# Reading a minibinder's interface with a cupin protein

The surface covered by this binder consists mostly of β-strands and their neighboring loops, with a mixture of nonpolar, polar and charged side chains. It belongs to a cupin type-2 domain-containing protein from Acidobacteriota, and the sequence shown may be just one domain of it.

Target: MHRASAREDSIRAREKPASASWLPKPVLVLPLPKNLRKHMDYFFNWQQHTGSKPDKFYKTTLFQGAHLMVGLNCLEPGQTQSAHAHDGADKFYFVLAGSGTFTVGDEERPAEAGTVIAAPAGIRHGVTNSGTERLSLLVAIAPPPIR

Starting binder: PPSLYQQILQARDQVENNADPDGQNPATAADVELVRQLQELLRQLLRGEGDEDERDQQLQQLLQQLQQNERRRRRRRGRGGQQQQYYFFDW

In silico complex, binder last:
Amino acid sequence: MHRASAREDSIRAREKPASASWLPKPVLVLPLPKNLRKHMDYFFNWQQHTGSKPDKFYKTTLFQGAHLMVGLNCLEPGQTQSAHAHDGADKFYFVLAGSGTFTVGDEERPAEAGTVIAAPAGIRHGVTNSGTERLSLLVAIAPPPIR
Amino acid sequence: PPSLYQQILQARDQVENNADPDGQNPATAADVELVRQLQELLRQLLRGEGDEDERDQQLQQLLQQLQQNERRRRRRRGRGGQQQQYYFFDW
């Protein structure tokens, strides 16, 4: 059926770097010995966590505690995160690199690196990479999204 | 090497990032269940619940399931059959 061909035609999904991996593809990390284990990492360089997908924006989580999630969204030129709202959570984007067009409520504005875009609970928001370079967004959501 | 915490987050994100919402490589029921289990393991870790060795074993089992799901996805490329399409939350 057509779905099988479409799944194989997604070359970008297959040949892109392992999107959720900080390292070259897909070797999942072996367990550390007990005496070397860390419970959590506290320091992150966002540039080591970027990635891309051919048919949807890339996302990865840097930190998630009980009350806050911090993540990274990467949009290639032309990619979009469709307008949406979080009824029980406040969110912001911080533009780390690149530029894009953001919708928040009834407003639509271009924004570039250094811009904070607030999306309070219940306010619709979205973003399109209308530029020519990867748009990298730090995302904070409190409380963390329910999965 | 990443912490157990980072490994859980990386695995969850990998499952979600590998799914194609436009139907060309959609999330499967196995993907959704794997994300649910990784999320529960994360919750346990944040609360300090359970034995450290048991958490490590649970993660290794989930990572094996992740690898198996990716292999089945590749093998099923011709037949998807009677799959329901699933979605992951966008943020």
């Amino acid at each position: 059926m057509h779905r099988a061909s479409a799944r194989e035609d997604s070359i970008r999904a297959r040949e892109k770097p392992a999107s959720a991996s900080w390292l070259p593809k897909p070797v999942l990390v072996l367990p550390l010995p007990k005496n070397l284990r860390k419970h959590m990492d506290y320091f992150f360089n966002w540039q080591q966590h970027t990635g891309s997908k051919p048919d949807k924006f890339y996302k990865t989580t840097l930190f998630q505690g009980a009350h806050l999630m911090v993540g990274l969204n990467c949009l290639e030129p032309g990619q979009t995160q469709s307008a949406h709202a979080h009824d029980g959570a406040d969110k912001f984007y911080f533009v780390l690199a690149g530029s894009g067009t953001f919708t928040v409520g009834d407003e639509e504005r271009p924004a570039e690196a250094g811009t904070v875009i607030a999306a309070p609970a219940g306010i619709r928001h979205g973003v399109t990479n209308s530029g020519t370079e990867r748009l990298s967004l730090l995302v904070a959501i409190a409380p963390p999204p329910i999965r | 090497p990443p912490s157990l915490y980072q490994q859980i987050l990386q695995a969850r994100d990998q499952v979600e990032n590998n799914a194609d919402p436009d139907g060309q490589n959609p999330a499967t029921a196995a993907d959704v269940e794997l994300v649910r289990q990784l999320q529960e393991l994360l919750r346990q870790l944040l609360r300090g619940e359970g034995d450290e060795d048991e958490r490590d074993q649970q993660l290794q089992q989930l990572l094996q399931q992740l690898q198996q799901n990716e292999r089945r996805r590749r093998r099923r490329r011709g037949r998807g059959g009677q799959q329901q399409q699933y979605y992951f939350f966008d943020w």

All structures and effects on binding described here are computed, and none is measured in a laboratory. Mutations are always in the binder, and each variant is built from, and compared with, the best design so far.

## 1. p.Arg12Asp + p.Leu46Lys

Binder Arg12, in helix 1, hydrogen-bonds to target Thr61 and Gln64 and lies against the like-charged Arg147. Binder Leu46, in helix 2, touches target Met40 and Gly65. What follows from p.Arg12Asp + p.Leu46Lys?

Result: The pair is strongly disfavored by the calculation and is dropped. No reliable binding arrangement emerges, so new contacts cannot be described. Shortening a hydrogen-bonding side chain and charging a nonpolar contact could each contribute.

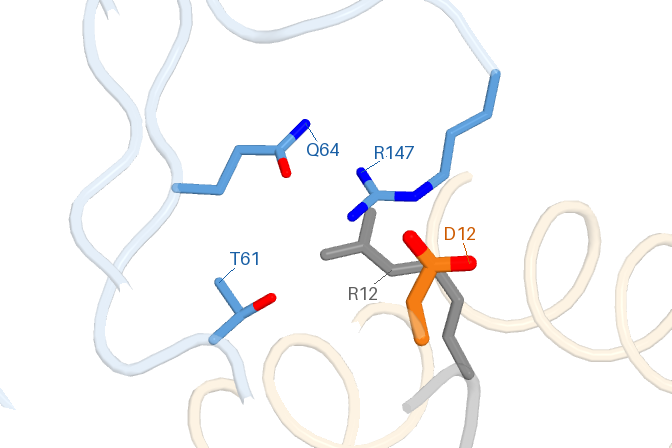
p.Arg12Asp is overlaid on the earlier pose near target Thr61, Gln64 and Arg147, with the old side chain gray, the new one orange and target residues blue. Dashes in these pictures mark polar contacts in a single prediction; a bond that most other predictions lack is treated as absent in the text.

## 2. p.Leu46Ile

How does p.Leu46Ile alone affect the binder's contact with target Met40 and Gly65?

Result: Predicted affinity is essentially unchanged, and leucine stays. Isoleucine still meets target Gly65 but no longer Met40, suggesting some tolerance for a differently shaped nonpolar side chain.

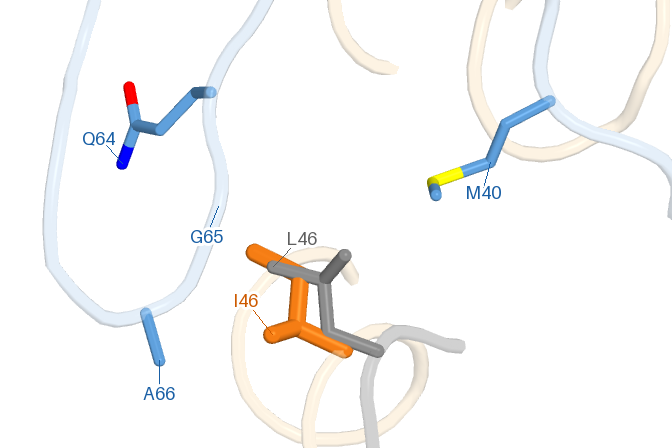
p.Leu46Ile is shown with target Met40, Gln64, Gly65 and Ala66.

## 3. p.Pro2Ala + p.Glu16Met

Binder Pro2, in the opening loop, has no lasting target contact, while Glu16 in helix 1 forms salt bridges with target Lys59 and Arg147. How does p.Pro2Ala + p.Glu16Met fare?

Result: The variant is predicted to bind more weakly and is set aside. The binder shifts, Met16 rests against target Ile146, and Ala2 remains out of contact. Losing the salt bridges is a plausible cause, although the mutations are not separated.

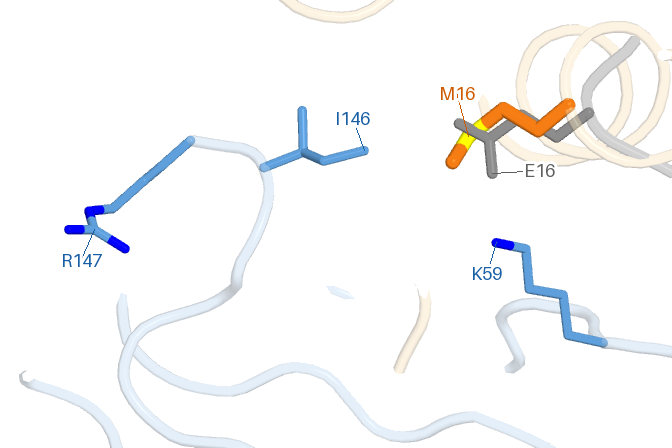
p.Glu16Met is shown with target Lys59, Ile146 and Arg147.

## 4. p.Phe89Pro

In the binder's C-terminal tail, Phe89 lies against target His86 and Pro145, and its backbone hydrogen-bonds to Lys59. What does p.Phe89Pro do?

Result: It is predicted to stabilize the complex and becomes the best design so far. The binder moves, keeping the backbone bond but losing the ring's contacts and one between its Trp91 and target Val139. These losses do not explain the gain; proline may stiffen the tail in a suitable shape.

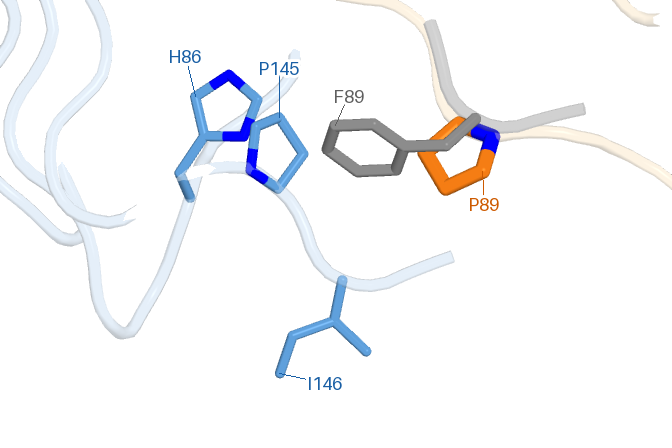
p.Phe89Pro is shown with target His86, Pro145 and Ile146.

## 5. p.Val35His

Binder Val35, in helix 2, touches target Arg147. What happens when p.Val35His puts a polar ring there?

Result: Predicted affinity falls, and valine is retained. His35 meets target Ile146 instead, and the repositioned binder loses Arg12's contacts with target Thr61 and Arg147. The contacts give no firm reason for the decline.

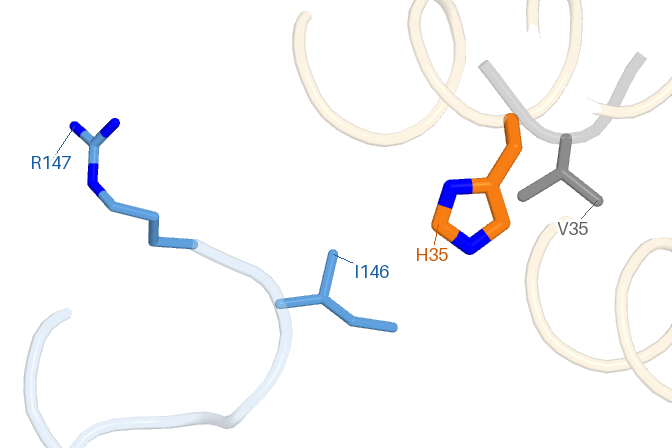
p.Val35His is shown with target Ile146 and Arg147.

## 6. p.Arg55Ile

Binder Arg55, in helix 3, has no consistent partner on the target. Does p.Arg55Ile change the prediction?

Result: The variant ranks about level and is not adopted. Ile55 also stays clear of the target, which probably explains the indifference despite some contact changes elsewhere.

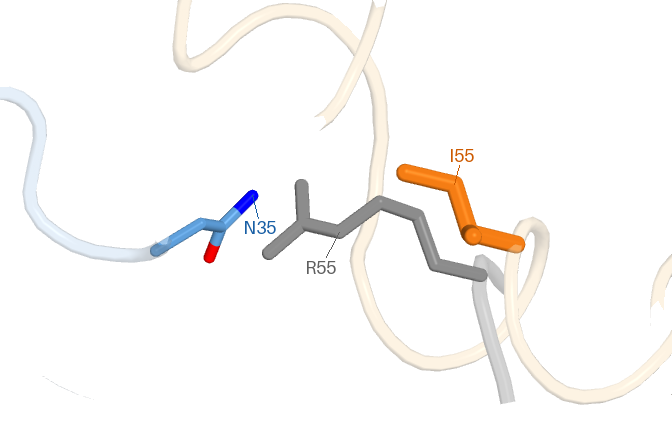
p.Arg55Ile is shown with target Asn35.

## 7. p.Arg12Gln + p.Glu16Arg

Binder Arg12 hydrogen-bonds to target Thr61 and Gln64, and binder Glu16 pairs with target Lys59 and Arg147. How does helix 1 respond to p.Arg12Gln + p.Glu16Arg?

Result: Much weaker binding is predicted, so neither mutation is kept. In a shifted pose, Gln12 retains only the bond to target Gln64, while Arg16 merely grazes Thr61, Gln64 and Pro145. Reversing the charge beside two basic target residues is a likely penalty, but its share is unknown.

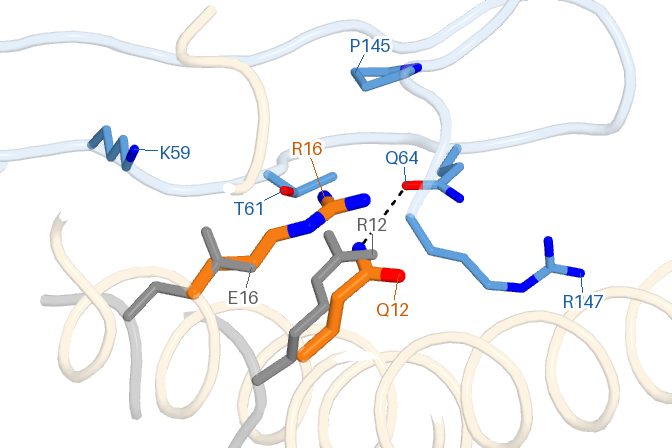
p.Arg12Gln + p.Glu16Arg is shown with target Lys59, Thr61, Gln64, Pro145 and Arg147.

## 8. p.Leu9Lys + p.Trp91Val

Binder Leu9, in helix 1, rests on target Thr61. The binder's terminal Trp91 nestles among target Lys59, Thr60, Met69, Gly71, Ile141 and Pro145. What is expected of p.Leu9Lys + p.Trp91Val?

Result: The pair is predicted to destabilize the complex greatly and is discarded. Lys9 hydrogen-bonds to the target backbone at Thr61 and Leu62, but binder Arg12 loses its bonds to Thr61 and Gln64 as the pose changes. Val91 touches target Met69 and Val139 and makes a backbone bond to Asn73. Valine probably underfills this largely nonpolar pocket, though either mutation could be costly.

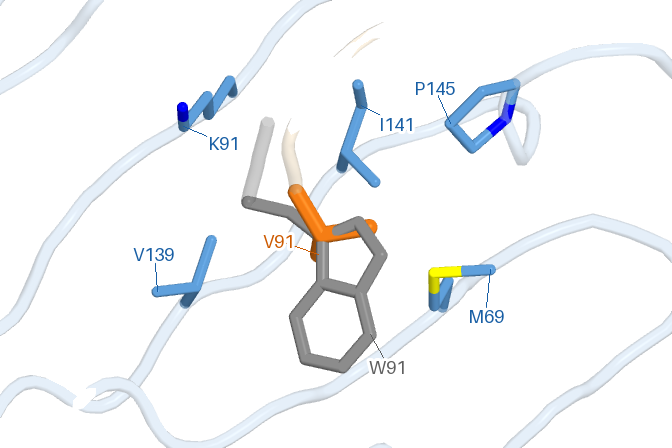
p.Trp91Val is shown with target Met69, Lys91, Val139, Ile141 and Pro145, the old binder overlaid on the new pose.

## 9. p.Gly48Met

Binder Gly48 lies in the loop after helix 2, without a regular target contact. What is the effect of p.Gly48Met?

Result: The calculation disfavors it, and glycine stays. Met48 finds no partner either, yet the binder moves and its Leu42 leaves target Gln64. The loop may need backbone angles that glycine adopts more easily.

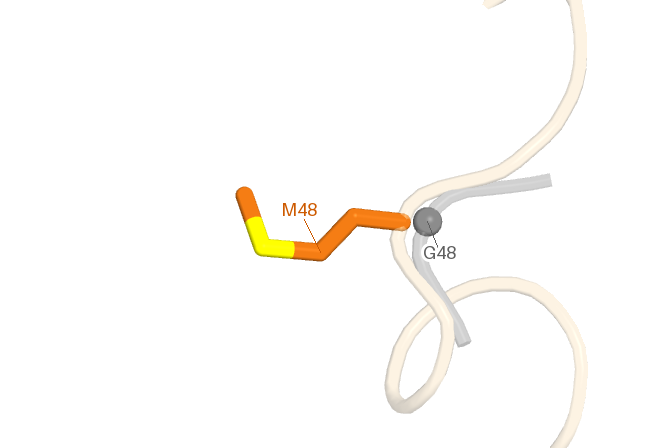
p.Gly48Met is shown with the old binder overlaid on the new pose and no target residue near enough to draw.

## 10. p.Arg12Leu + p.Leu45Met

Binder Arg12 reaches target Thr61, Gln64 and Arg147, whereas Leu45 in helix 2 has no steady partner. Where does p.Arg12Leu + p.Leu45Met rank?

Result: It ranks far lower and is not carried forward. The pose changes, Leu12 only brushes target Arg147, and Met45 makes no lasting contact. Leucine's side chain cannot hydrogen-bond, which may matter, although an indirect effect of Met45 remains possible.

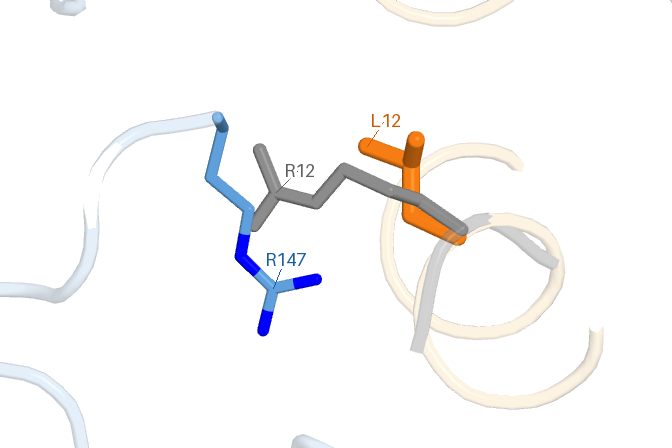
p.Arg12Leu is shown with target Arg147, the old binder overlaid on the new pose.

## 11. p.Glu16Tyr

What happens when p.Glu16Tyr alone replaces the binder carboxylate that bridges target Lys59 and Arg147?

Result: Predicted affinity drops sharply, so glutamate remains. The binder shifts, with Tyr16 lying against target Lys59 and Ile146 and making a backbone bond to Lys56, but both salt bridges are gone. Together with the methionine and arginine variants, this suggests that the position needs a negative charge.

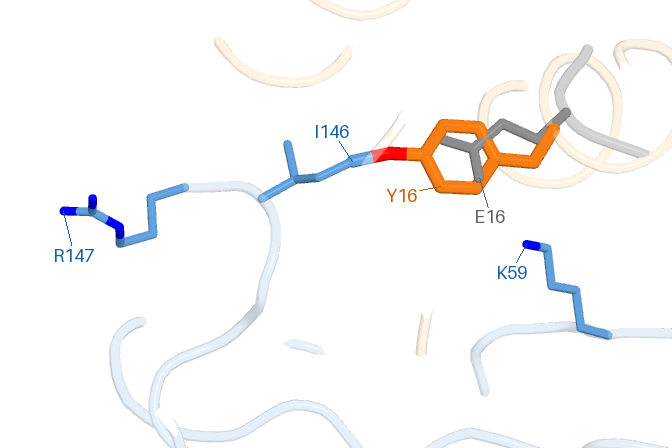
p.Glu16Tyr is shown with target Lys59, Ile146 and Arg147.

## 12. p.Gln82Asp

Binder Gln82, in the loop leading to the C-terminus, makes no persistent target contact. Does a negative charge from p.Gln82Asp matter here?

Result: Predicted binding holds steady, and the mutation is left behind. Asp82 likewise has no partner, so its charge is probably too remote to matter.

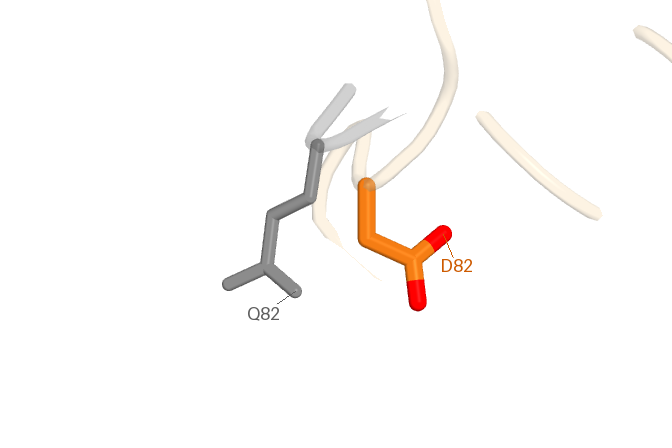
p.Gln82Asp is shown with no target residue within drawing range.

## 13. p.Gln39Arg + p.Glu52Leu

Binder Gln39, in helix 2, touches target Arg147, while Glu52 in helix 3 has no steady contact in the best design so far. How does p.Gln39Arg + p.Glu52Leu compare?

Result: The variant ranks lower and is passed over. Arg39 hydrogen-bonds to the backbone of target Arg147, and Leu52 meets target Asn35 and His39. However, binder Val35 and Leu42 lose their target contacts. Those losses, or repulsion between the arginines, may outweigh the additions.

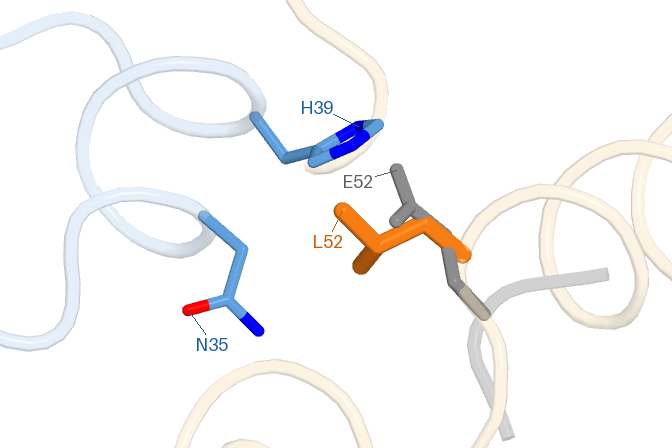
p.Glu52Leu is shown with target Asn35 and His39.

## 14. p.Arg12Ala + p.Glu52Asp

Binder Arg12 bonds to target Thr61 and Gln64, and binder Glu52 lacks a regular partner. What comes of shortening both with p.Arg12Ala + p.Glu52Asp?

Result: The complex is predicted to be much less stable, and both mutations are dropped. In the altered pose, Ala12 scarcely reaches target Arg147 and Asp52 stays unengaged. Every variant replacing Arg12 fares far worse, suggesting that its long, hydrogen-bonding side chain matters, though each carries a second mutation.

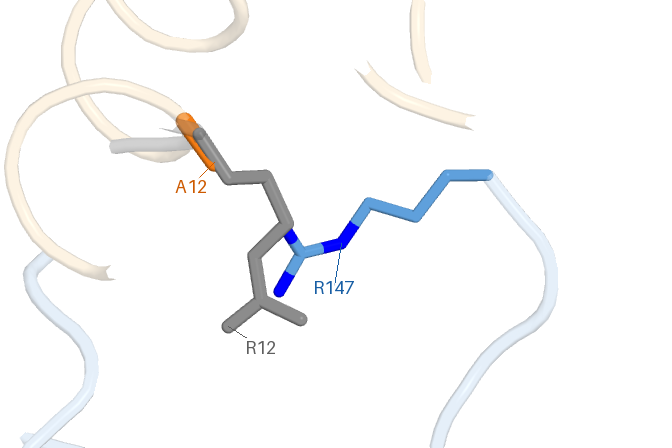
p.Arg12Ala is shown with target Arg147, the old binder overlaid on the new pose.

## 15. p.Val35His + p.Asp90Asn

Binder Val35 touches target Arg147. In the binder's tail, Asp90 forms a salt bridge with target Lys56 and lies against Phe57. What does p.Val35His + p.Asp90Asn produce?

Result: This variant is predicted to bind more tightly and becomes the best design so far. As the binder shifts, His35 has no steady contact, while Asn90 hydrogen-bonds to target Gln81, His84 and the Ser82 backbone. Binder Asp20 now pairs with target Lys56, and binder Arg12 releases Thr61 and Arg147.

Since p.Val35His alone ranks lower, p.Asp90Asn makes the difference in this background. Its amide can both donate and accept hydrogen bonds, which probably suits the new polar site.

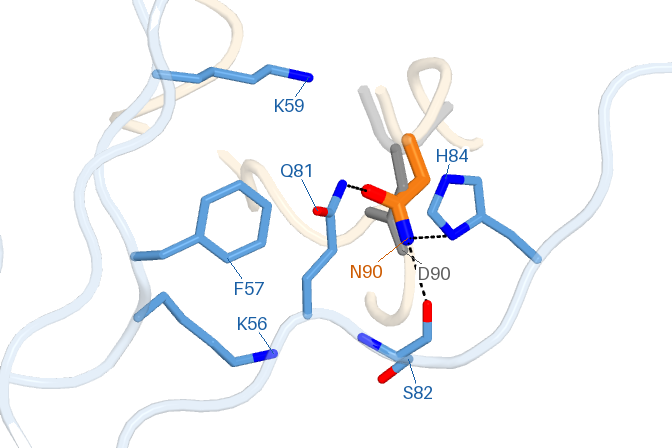
p.Asp90Asn is shown with target Lys56, Phe57, Lys59, Gln81, Ser82 and His84.

## 16. p.Pro21Asp

Binder Pro21, in the loop after helix 1, now sits against target Lys53, Lys56, Phe57 and Lys59, with a backbone bond to Lys59. How does p.Pro21Asp fare among these lysines?

Result: It is heavily disfavored by the calculation, and proline stays. Asp21 forms a salt bridge with target Lys56, but the proline's contacts disappear, and neighboring binder Asp22 leaves target Phe57 and Gln81 as the pose shifts. Proline's snug fit and rigidity seem to count for more than the added charge pair.

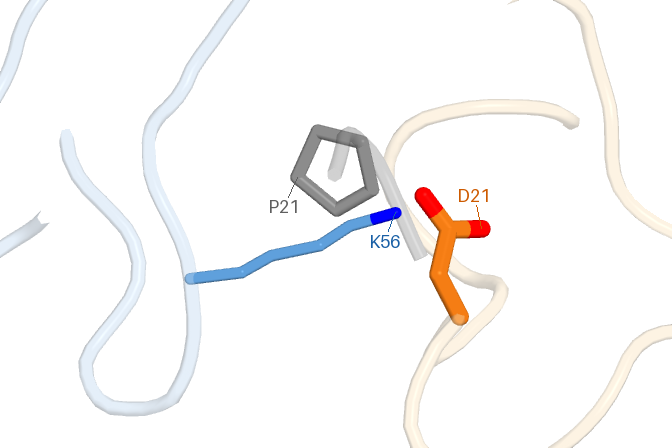
p.Pro21Asp is shown with target Lys56, the old binder overlaid on the new pose.

## What this target wants from a binder

The overall best design carries p.Val35His + p.Phe89Pro + p.Asp90Asn. It ranks far above the start, with a confidently predicted interface.

Final binder: PPSLYQQILQARDQVENNADPDGQNPATAADVELHRQLQELLRQLLRGEGDEDERDQQLQQLLQQLQQNERRRRRRRGRGGQQQQYYFPNW

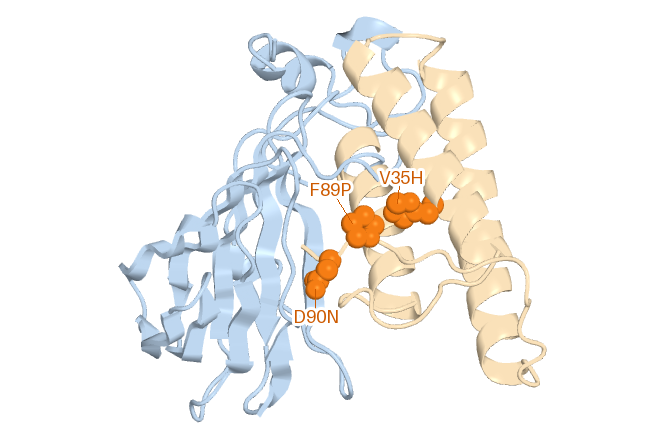
The whole final complex shows the target in pale blue, the binder in pale orange and the side chains that differ from the start as orange spheres.

Along binder helix 1, the predictions favor an acidic residue at 16 facing target Lys59. They also appear to favor Arg12 reaching target Gln64 and nonpolar Leu9 against Thr61, although neither is changed alone. Binder Asp13 and Asn17 add hydrogen bonds along the target's Lys59 to Thr61 stretch, but remain untested.

In the following loop, the calculation prefers a compact, rigid proline at binder position 21. In the tail, it prefers proline at 89, a neutral amide at 90 beside target Gln81 and His84, and probably a large aromatic residue at 91 against Met69, Ile141 and Pro145. Binder position 46 accepts leucine or isoleucine, the tested changes at 55 and 82 make little difference, and His35 shows no benefit of its own.

The predictions argue against removing the charge of binder Glu16, replacing Arg12, shrinking Trp91 or enlarging loop residue Gly48. They also caution against trading a close fit for a salt bridge simply because the target offers many lysines.